# Substitutions in a minibinder directed at SinR

The target was the HTH-type transcriptional regulator SinR from Burkholderiaceae.

Target sequence: MAQVCRVLGDNVKALRLVQGLSQEALALEAGLDRTYISQIERGVSNPSVLVLLKIAAVLKAEVSDLFIKKK

Starting binder sequence: MSERERKLKELKKYSREKIEEYEEKFEEAVEAGDSEELEELLDALDYEMDYMVDGFREFGGDPEQKKLIFKASKLQDYYEDELNA

In silico complex, binder last:
Amino acid sequence: MAQVCRVLGDNVKALRLVQGLSQEALALEAGLDRTYISQIERGVSNPSVLVLLKIAAVLKAEVSDLFIKKK
Amino acid sequence: MSERERKLKELKKYSREKIEEYEEKFEEAVEAGDSEELEELLDALDYEMDYMVDGFREFGGDPEQKKLIFKASKLQDYYEDELNA
Repeated sequence: MAQVCRVLGDNVKALRLVQGLSQEALALEAGLDRTYISQIERGVSNPSVLVLLKIAAVLKAEVSDLFIKKK
Repeated sequence: MSERERKLKELKKYSREKIEEYEEKFEEAVEAGDSEELEELLDALDYEMDYMVDGFREFGGDPEQKKLIFKASKLQDYYEDELNA
């Protein structure tokens, strides 16, 4: 559980930074709070599939991309 | 040098200095065993990184600023691992 949330958070942060988005900008566009984005990126939140779909859309990615493990 | 070029140079200088500042603060927190301070520093660095990223977008995606942002991100990842060790 915690490891999966960490992988998710790492991928969200990496993709956000590739898009050149601040946490505030990502949160605004996804209709979420910045604090919630911070919690997701740090791996302390387990967001719903609907939240993940919103985030993935902003990041121009598939939800599956959020769970790719970094080697 | 144009005003835009000067502001970009200042942003990169600020970003480099903050990364160094946080490296020191992180090391001090770990040495002291202060997990609460480490967590607070990680949160504070998120705000600093938003500033760095906003500047990256404002000044047209400067490659060096991008590298600094990713350096700060790796610093966060390393100390997040330390917090959860």

All structures and binding outcomes described here were predicted computationally, and none was measured in an assay.

## Helix 2 and the target's G20–E24 segment

The first candidate, D50N/V53N, was classed as strongly affinity-lowering in the prediction. In the parent, here the starting design, binder D50 lay against target S22 and Q23, hydrogen-bonded to the backbone of Q23 and E24, and formed a salt bridge with R34. Binder V53 rested on the target's G20–L21–S22 loop. The candidate could not be placed reliably on the target. Both the loss of charge at 50 and the added polarity at 53 may have contributed.

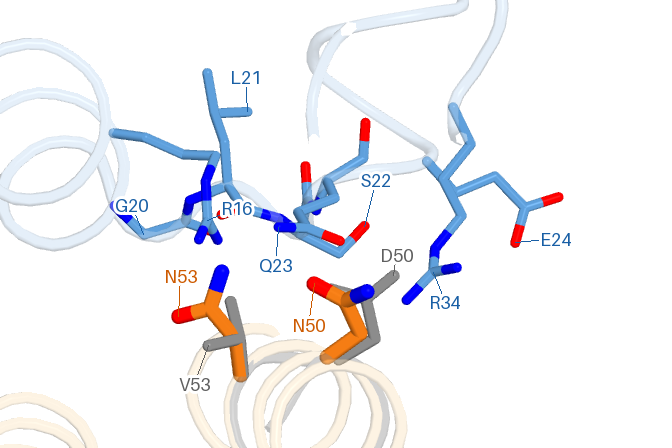
D50N/V53N overlaid on the parent's pose near target G20–E24 and R34, with old side chains in gray, new ones in orange and target residues in blue. In every panel, a dashed line is a polar contact in that particular model; only those that persist from model to model count as bonds in the text.

Predicted affinity following E39Q/V53K fell far below that of the parent. Binder E39 had only grazed target R42, whereas V53 had fitted against the loop. No dependable binding mode emerged. A long, charged lysine seemed poorly suited to the valine's place, although its effect was not tested alone.

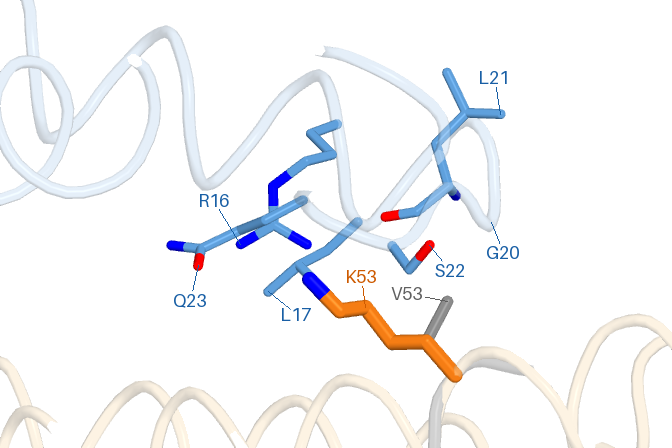
V53K overlaid on the parent's pose, with target R16, L17 and G20–Q23.

For Y47W/D54R, the predicted call was reduced binding. Binder Y47 had both leaned on and hydrogen-bonded to target R34, and binder D54 had hydrogen-bonded to target S22. Tryptophan lacks the tyrosine hydroxyl, and arginine reverses the aspartate's charge, so either could have disturbed these interactions. The pose was too uncertain to show which.

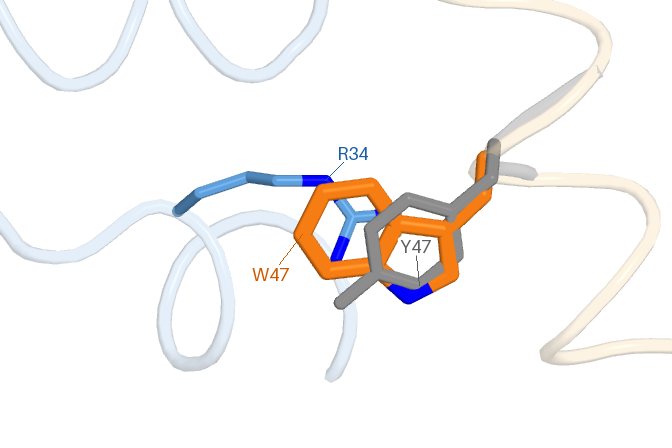
Y47W beside target R34.

## The target's R42 patch and neighboring loop contacts

When E39D/E80Q was introduced into the parent, predicted binding improved. Binder D39 formed a salt bridge with target R42, which the longer glutamate had hardly reached, while binder D43 gave up its own bridge to that arginine. Binder Q80 still lay against target R6 and R42, with a hydrogen bond to R42 replacing the salt bridge of E80. The arginine may have been better served by this less crowded arrangement of acids. The candidate became the parent.

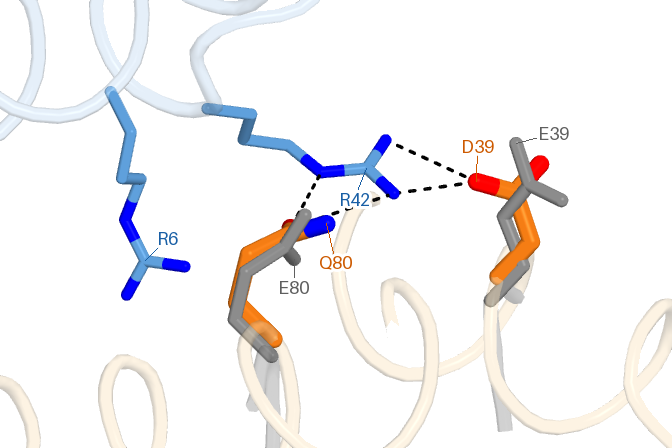
E39D and E80Q with target R6 and R42.

The V53A/Q80E candidate was predicted to be much less able to bind the target. Its position on the target was unresolved, so neither the loop contact of binder V53 nor the hydrogen bond from Q80 to target R42 could be traced. Because E80 had been compatible with a defined pose in the starting design, suspicion fell mainly on alanine, which may have been too small to cover the loop.

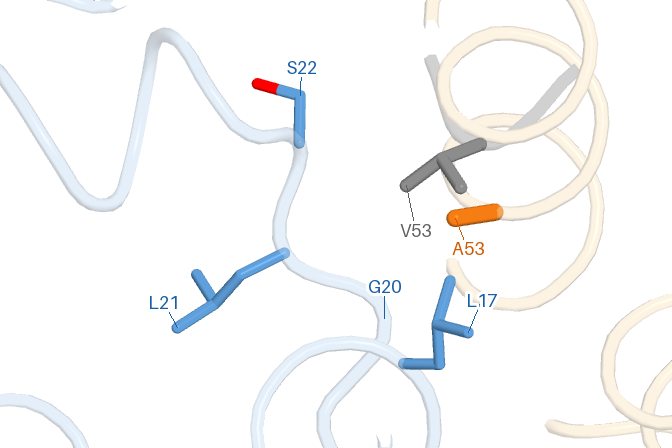
V53A with target L17, G20, L21 and S22.

The model classed D50H/R57F as strongly affinity-lowering. In the parent, binder D50 hydrogen-bonded to the backbone of target Q23 and E24, and binder R57 to that of G20. No reliable complex was obtained. Backbone amides at the start of a helix, such as those of Q23 and E24, generally favor a small acidic partner, which histidine would imitate poorly. Phenylalanine, for its part, has no side-chain hydrogen bond donor.

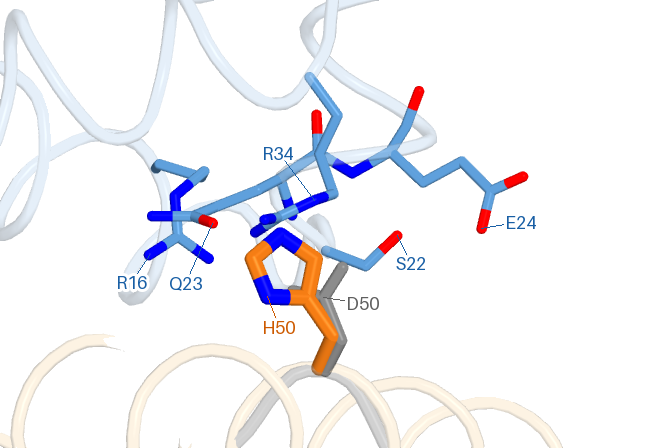
D50H overlaid on the parent's pose, with target R16, S22–E24 and R34.

Computed affinity decreased relative to the parent following Y47D/D54Y. Binder D47 made a salt bridge with target R34 in place of the tyrosine's packing and hydrogen bond. Binder D54 had only brushed target S22 in this parent, and Y54 found no lasting partner. The new charge pair was not enough, perhaps because R34 benefited from an aromatic surface to rest on.

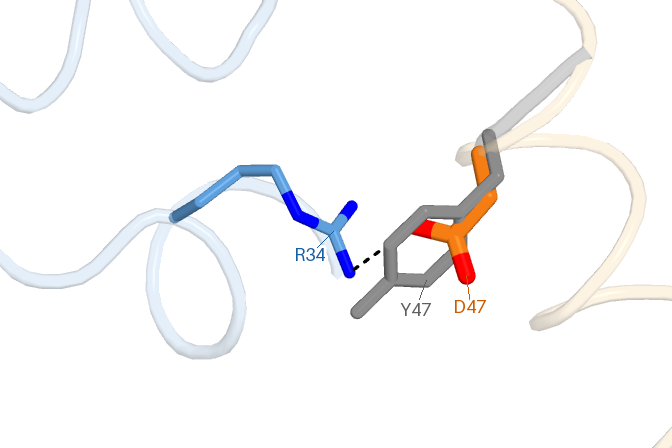
Y47D beside target R34.

The prediction for L42V/V53I was weaker binding. Binder V42 still lay against target R42, and binder I53 still covered target G20, L21 and S22. Elsewhere, however, binder R57 lost its packing against G20 and binder I69 its packing against target L17. These conservative substitutions may have shifted the helices enough to loosen neighboring contacts.

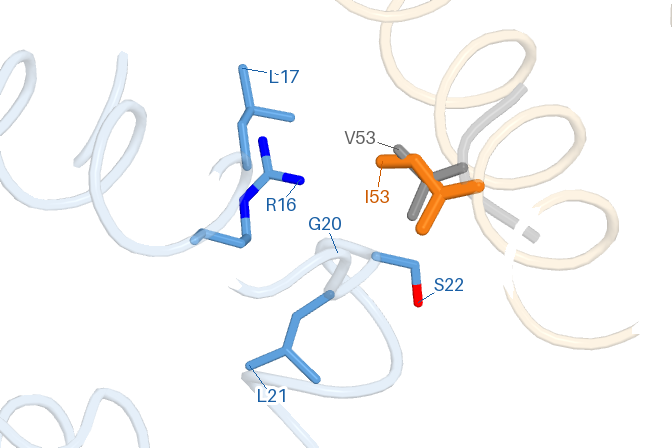
V53I with target R16, L17 and G20–S22.

When F56N/K74A was introduced, modelled binding improved. Neither binder position made a persistent contact with the target before or after substitution, and binder R57 ceased to rest on target G20. The contacts therefore did not explain the gain. Both substitutions were carried forward in the new parent.

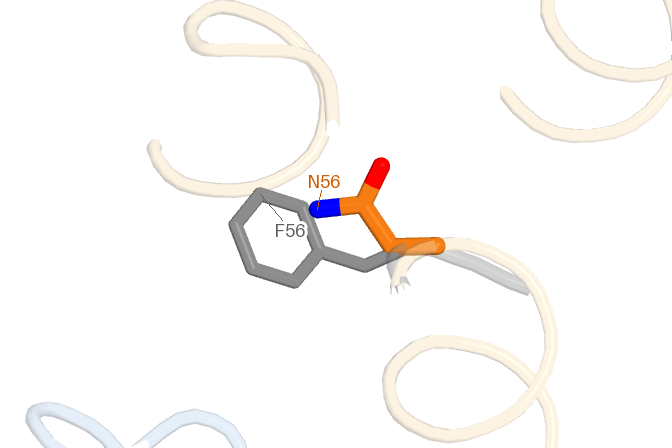
F56N, with no target residue near enough to be drawn.

## Helix 3 along the target's first helix

The I69V/Q76R candidate was expected to leave the binder far less able to bind. Binder V69 retained the contact that I69 had made with target L17. Binder Q76 had hydrogen-bonded to target K13, whereas R76 pressed a positive charge against that lysine, and binder Q80 also drew away from target R6. Repulsion was the likeliest cause, though the smaller valine may have contributed.

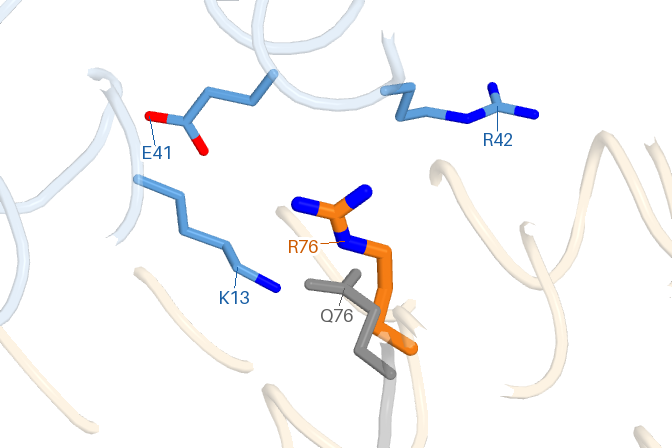
Q76R with target K13, E41 and R42.

In the prediction, M1S/D77S was classed as affinity-enhancing. Binder position 1 had no stable target contact in either form. Binder D77 had formed a salt bridge with target K13 but also sat close to the like-charged D10. S77 hydrogen-bonded to both and kept the backbone hydrogen bond to target R6. Binder S73 additionally settled against K13, while the bridge from binder D50 to target R34 was lost. A small neutral hydroxyl plausibly suited the adjacent opposite charges better than an acid did. The candidate became the parent, with both substitutions retained.

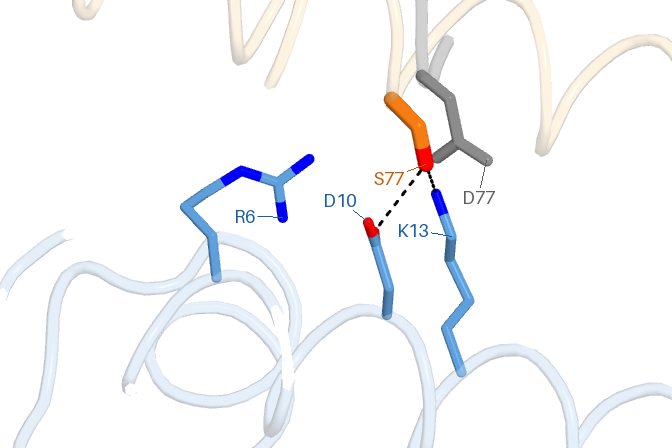
D77S with target R6, D10 and K13.

Predicted affinity was roughly maintained following L42I/K66Q. Binder I42 lay against target R42 as leucine had. Binder Q66 hydrogen-bonded to the backbone of target L17, where K66 had reached that of V18. Binder D50 regained its bridge to target R34, but S73 lost its packing on target K13 and S77 its bond to target D10. These changes appeared to balance, and the parent was kept.

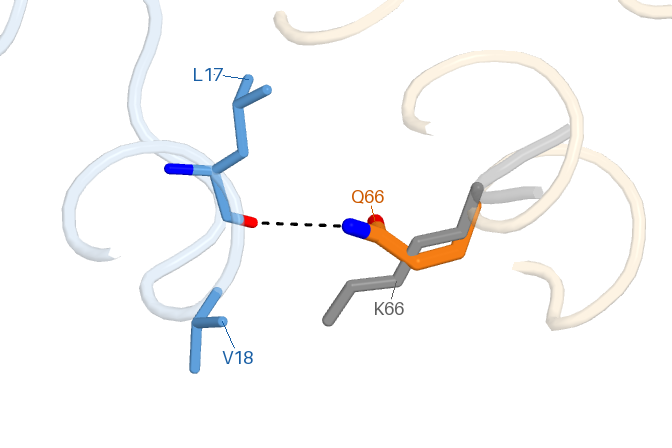
K66Q with target L17 and V18.

For D39V/K66N, the predicted call was reduced binding. Binder V39 scarcely touched target R42, with which D39 had formed a salt bridge. Binder N66 made no steady contact, probably being too short to reach the backbone as lysine and glutamine had. Helix 3 also lost contacts with target D10, K13 and V18. New bonds from binder D46 and D50 to target R34 evidently did not compensate.

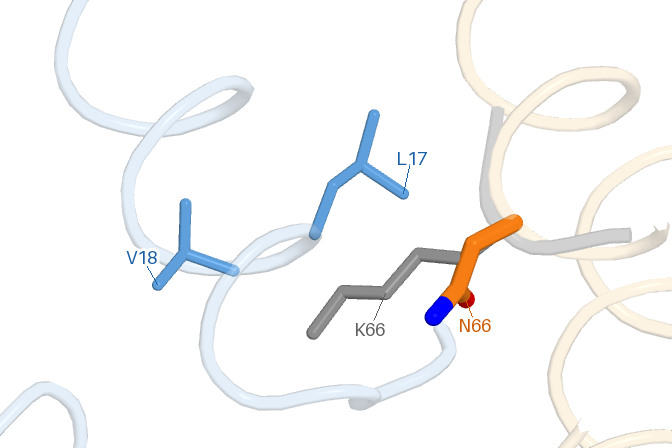
K66N with target L17 and V18.

## Contacts around the target's R16, Q23 and R42

When D50L/N84A was introduced, predicted binding declined sharply. Binder N84 had been only marginally in touch with target R6, whereas D50 had engaged the backbone of target Q23 and E24. The candidate had no trustworthy pose. A leucine side chain cannot accept hydrogen bonds, and the result resembled those with asparagine and histidine at 50. Together they suggested a need for the carboxylate, despite its proximity to the acidic E24.

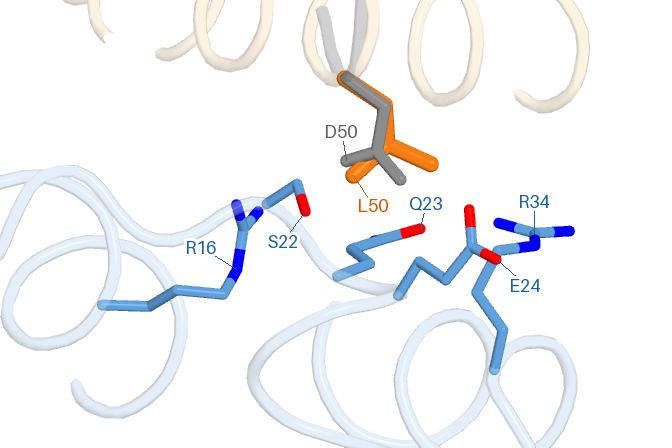
D50L overlaid on the parent's pose, with target R16, S22–E24 and R34.

The D39E/M49L candidate was predicted to be less able to bind the target. Binder E39 kept the salt bridge with target R42, and binder D43 and D46 also paired with that arginine. However, L49 lost the contact that M49 had made with target L17, and hydrogen bonds from binder K66, S77 and Q80 disappeared. The branched leucine may have lacked methionine's reach, and extra salt bridges did not make up the difference.

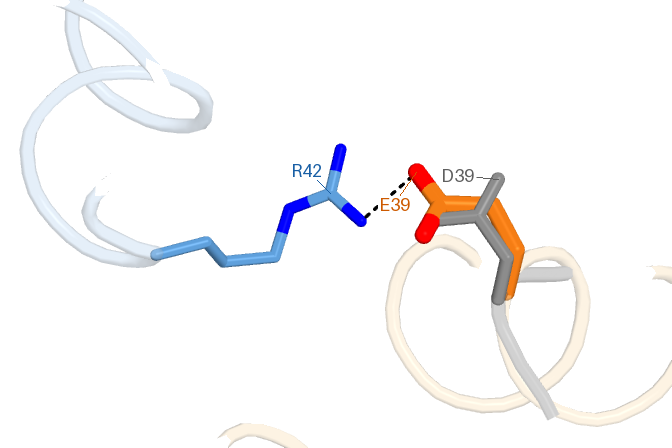
D39E beside target R42.

The prediction classed D39Q/S73L as strongly affinity-lowering. Binder Q39 made only glancing contact with target R42, forfeiting the salt bridge. Binder L73 lay against target K13 and L17 but lacked the hydrogen bonds of S73 to K13. Binder D46 exchanged its bond to target S38 for a bridge to K13, binder D50 paired with target R16 and R34, and S77 lost target D10. This broad rearrangement suggested that the bulkier leucine had displaced the helices, although Q39 could have shared the responsibility.

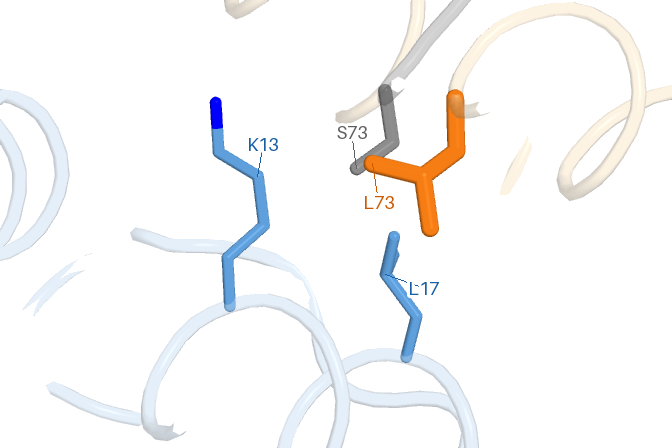
S73L with target K13 and L17.

Computed affinity dropped far below the parent's following D39Y/D46L. Binder Y39 rested on target R42 and made a backbone hydrogen bond in place of the salt bridge. Binder L46 lay against target Q23 and R42 and made a backbone bond to R34, but lost the hydrogen bonds of D46 to Q23 and S38. Binder D43 and D50 gained salt bridges, while K66 and S73 lost contacts. Added hydrophobic surface seemed a poor replacement for the acids on this polar face, even though it removed the like charge near target E41.

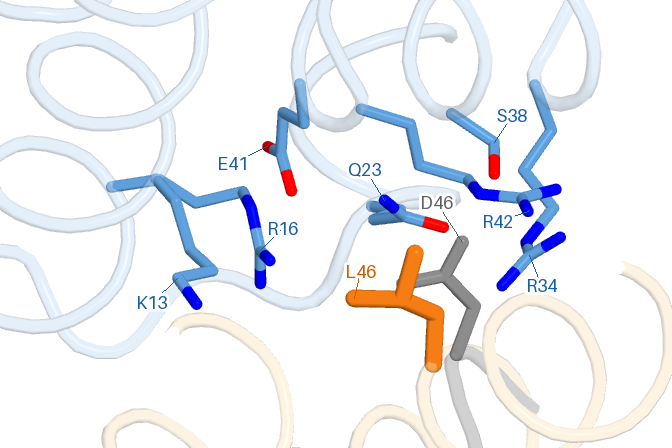
D46L with nearby target residues, including Q23, R34, S38, E41 and R42.

The predicted call for M49D/S73G was weaker binding. Binder D49 traded the methionine's contact with target L17 for a salt bridge with R16, at the price of approaching the acidic E41. Binder G73 only skimmed target K13 and L17, and binder S77 also lost its hydrogen bond to K13. Although binder D46 and D50 gained bonds to target R34, the reduced engagement of K13 and L17 probably mattered more. Glycine may also have weakened the helix.

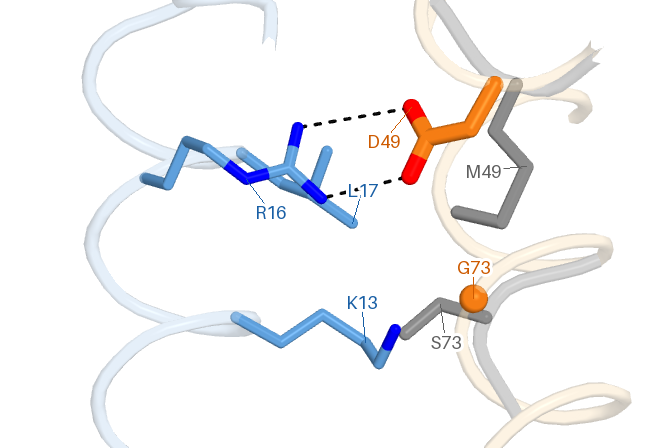
M49D and S73G with target K13, R16 and L17.

## The resulting interface

The best design was the M1S/D77S candidate, which carried M1S/E39D/F56N/K74A/D77S/E80Q relative to the start. It was predicted to bind far better than the starting design, with a confidently modelled interface.

Final binder sequence: SSERERKLKELKKYSREKIEEYEEKFEEAVEAGDSEELDELLDALDYEMDYMVDGNREFGGDPEQKKLIFKASALQSYYQDELNA

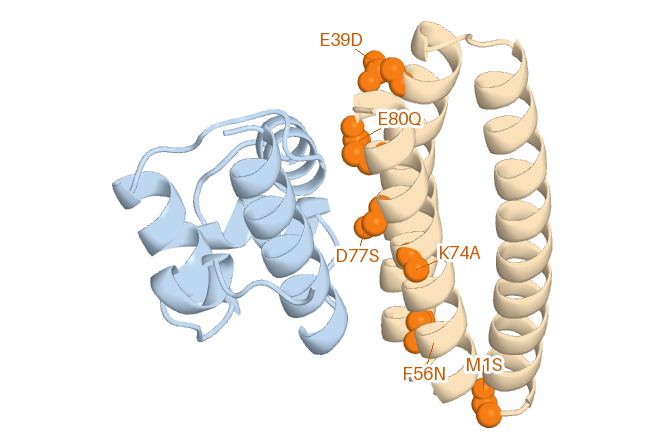
The whole final complex, with the target in pale blue, the binder in pale orange and side chains differing from the start as orange spheres.

Because substitutions were tested in pairs, the preferences of individual positions remained inferences. On binder helix 2, the predictions favored aspartate at 50 against the backbone of target Q23 and E24, and valine at 53 on the G20–S22 loop. Every candidate that altered either position fared worse. They also favored short acids at binder 39, for target R42, and at 46, for Q23 and S38. Tyrosine at binder 47 suited target R34, methionine at 49 suited L17, and either leucine or isoleucine at 42 appeared to suit R42.

On helix 3, the predictions favored neutral polar side chains, with serine at binder 73 and 77 and glutamine at 76 around target D10 and K13, and glutamine at 80 between R6 and R42. Binder I69 and F70 supplied hydrophobic cover for target L17, a long hydrogen bond donor at 66 reached the nearby backbone, and binder D81 paired with target R6.

The predictions disfavored a positive charge beside target K13, an acid beside D10, either leucine or glycine at binder 73, and hydrophobic replacements for the acids of helix 2. Additional salt bridges did not improve predicted binding when they came at the expense of close packing and well-placed hydrogen bonds.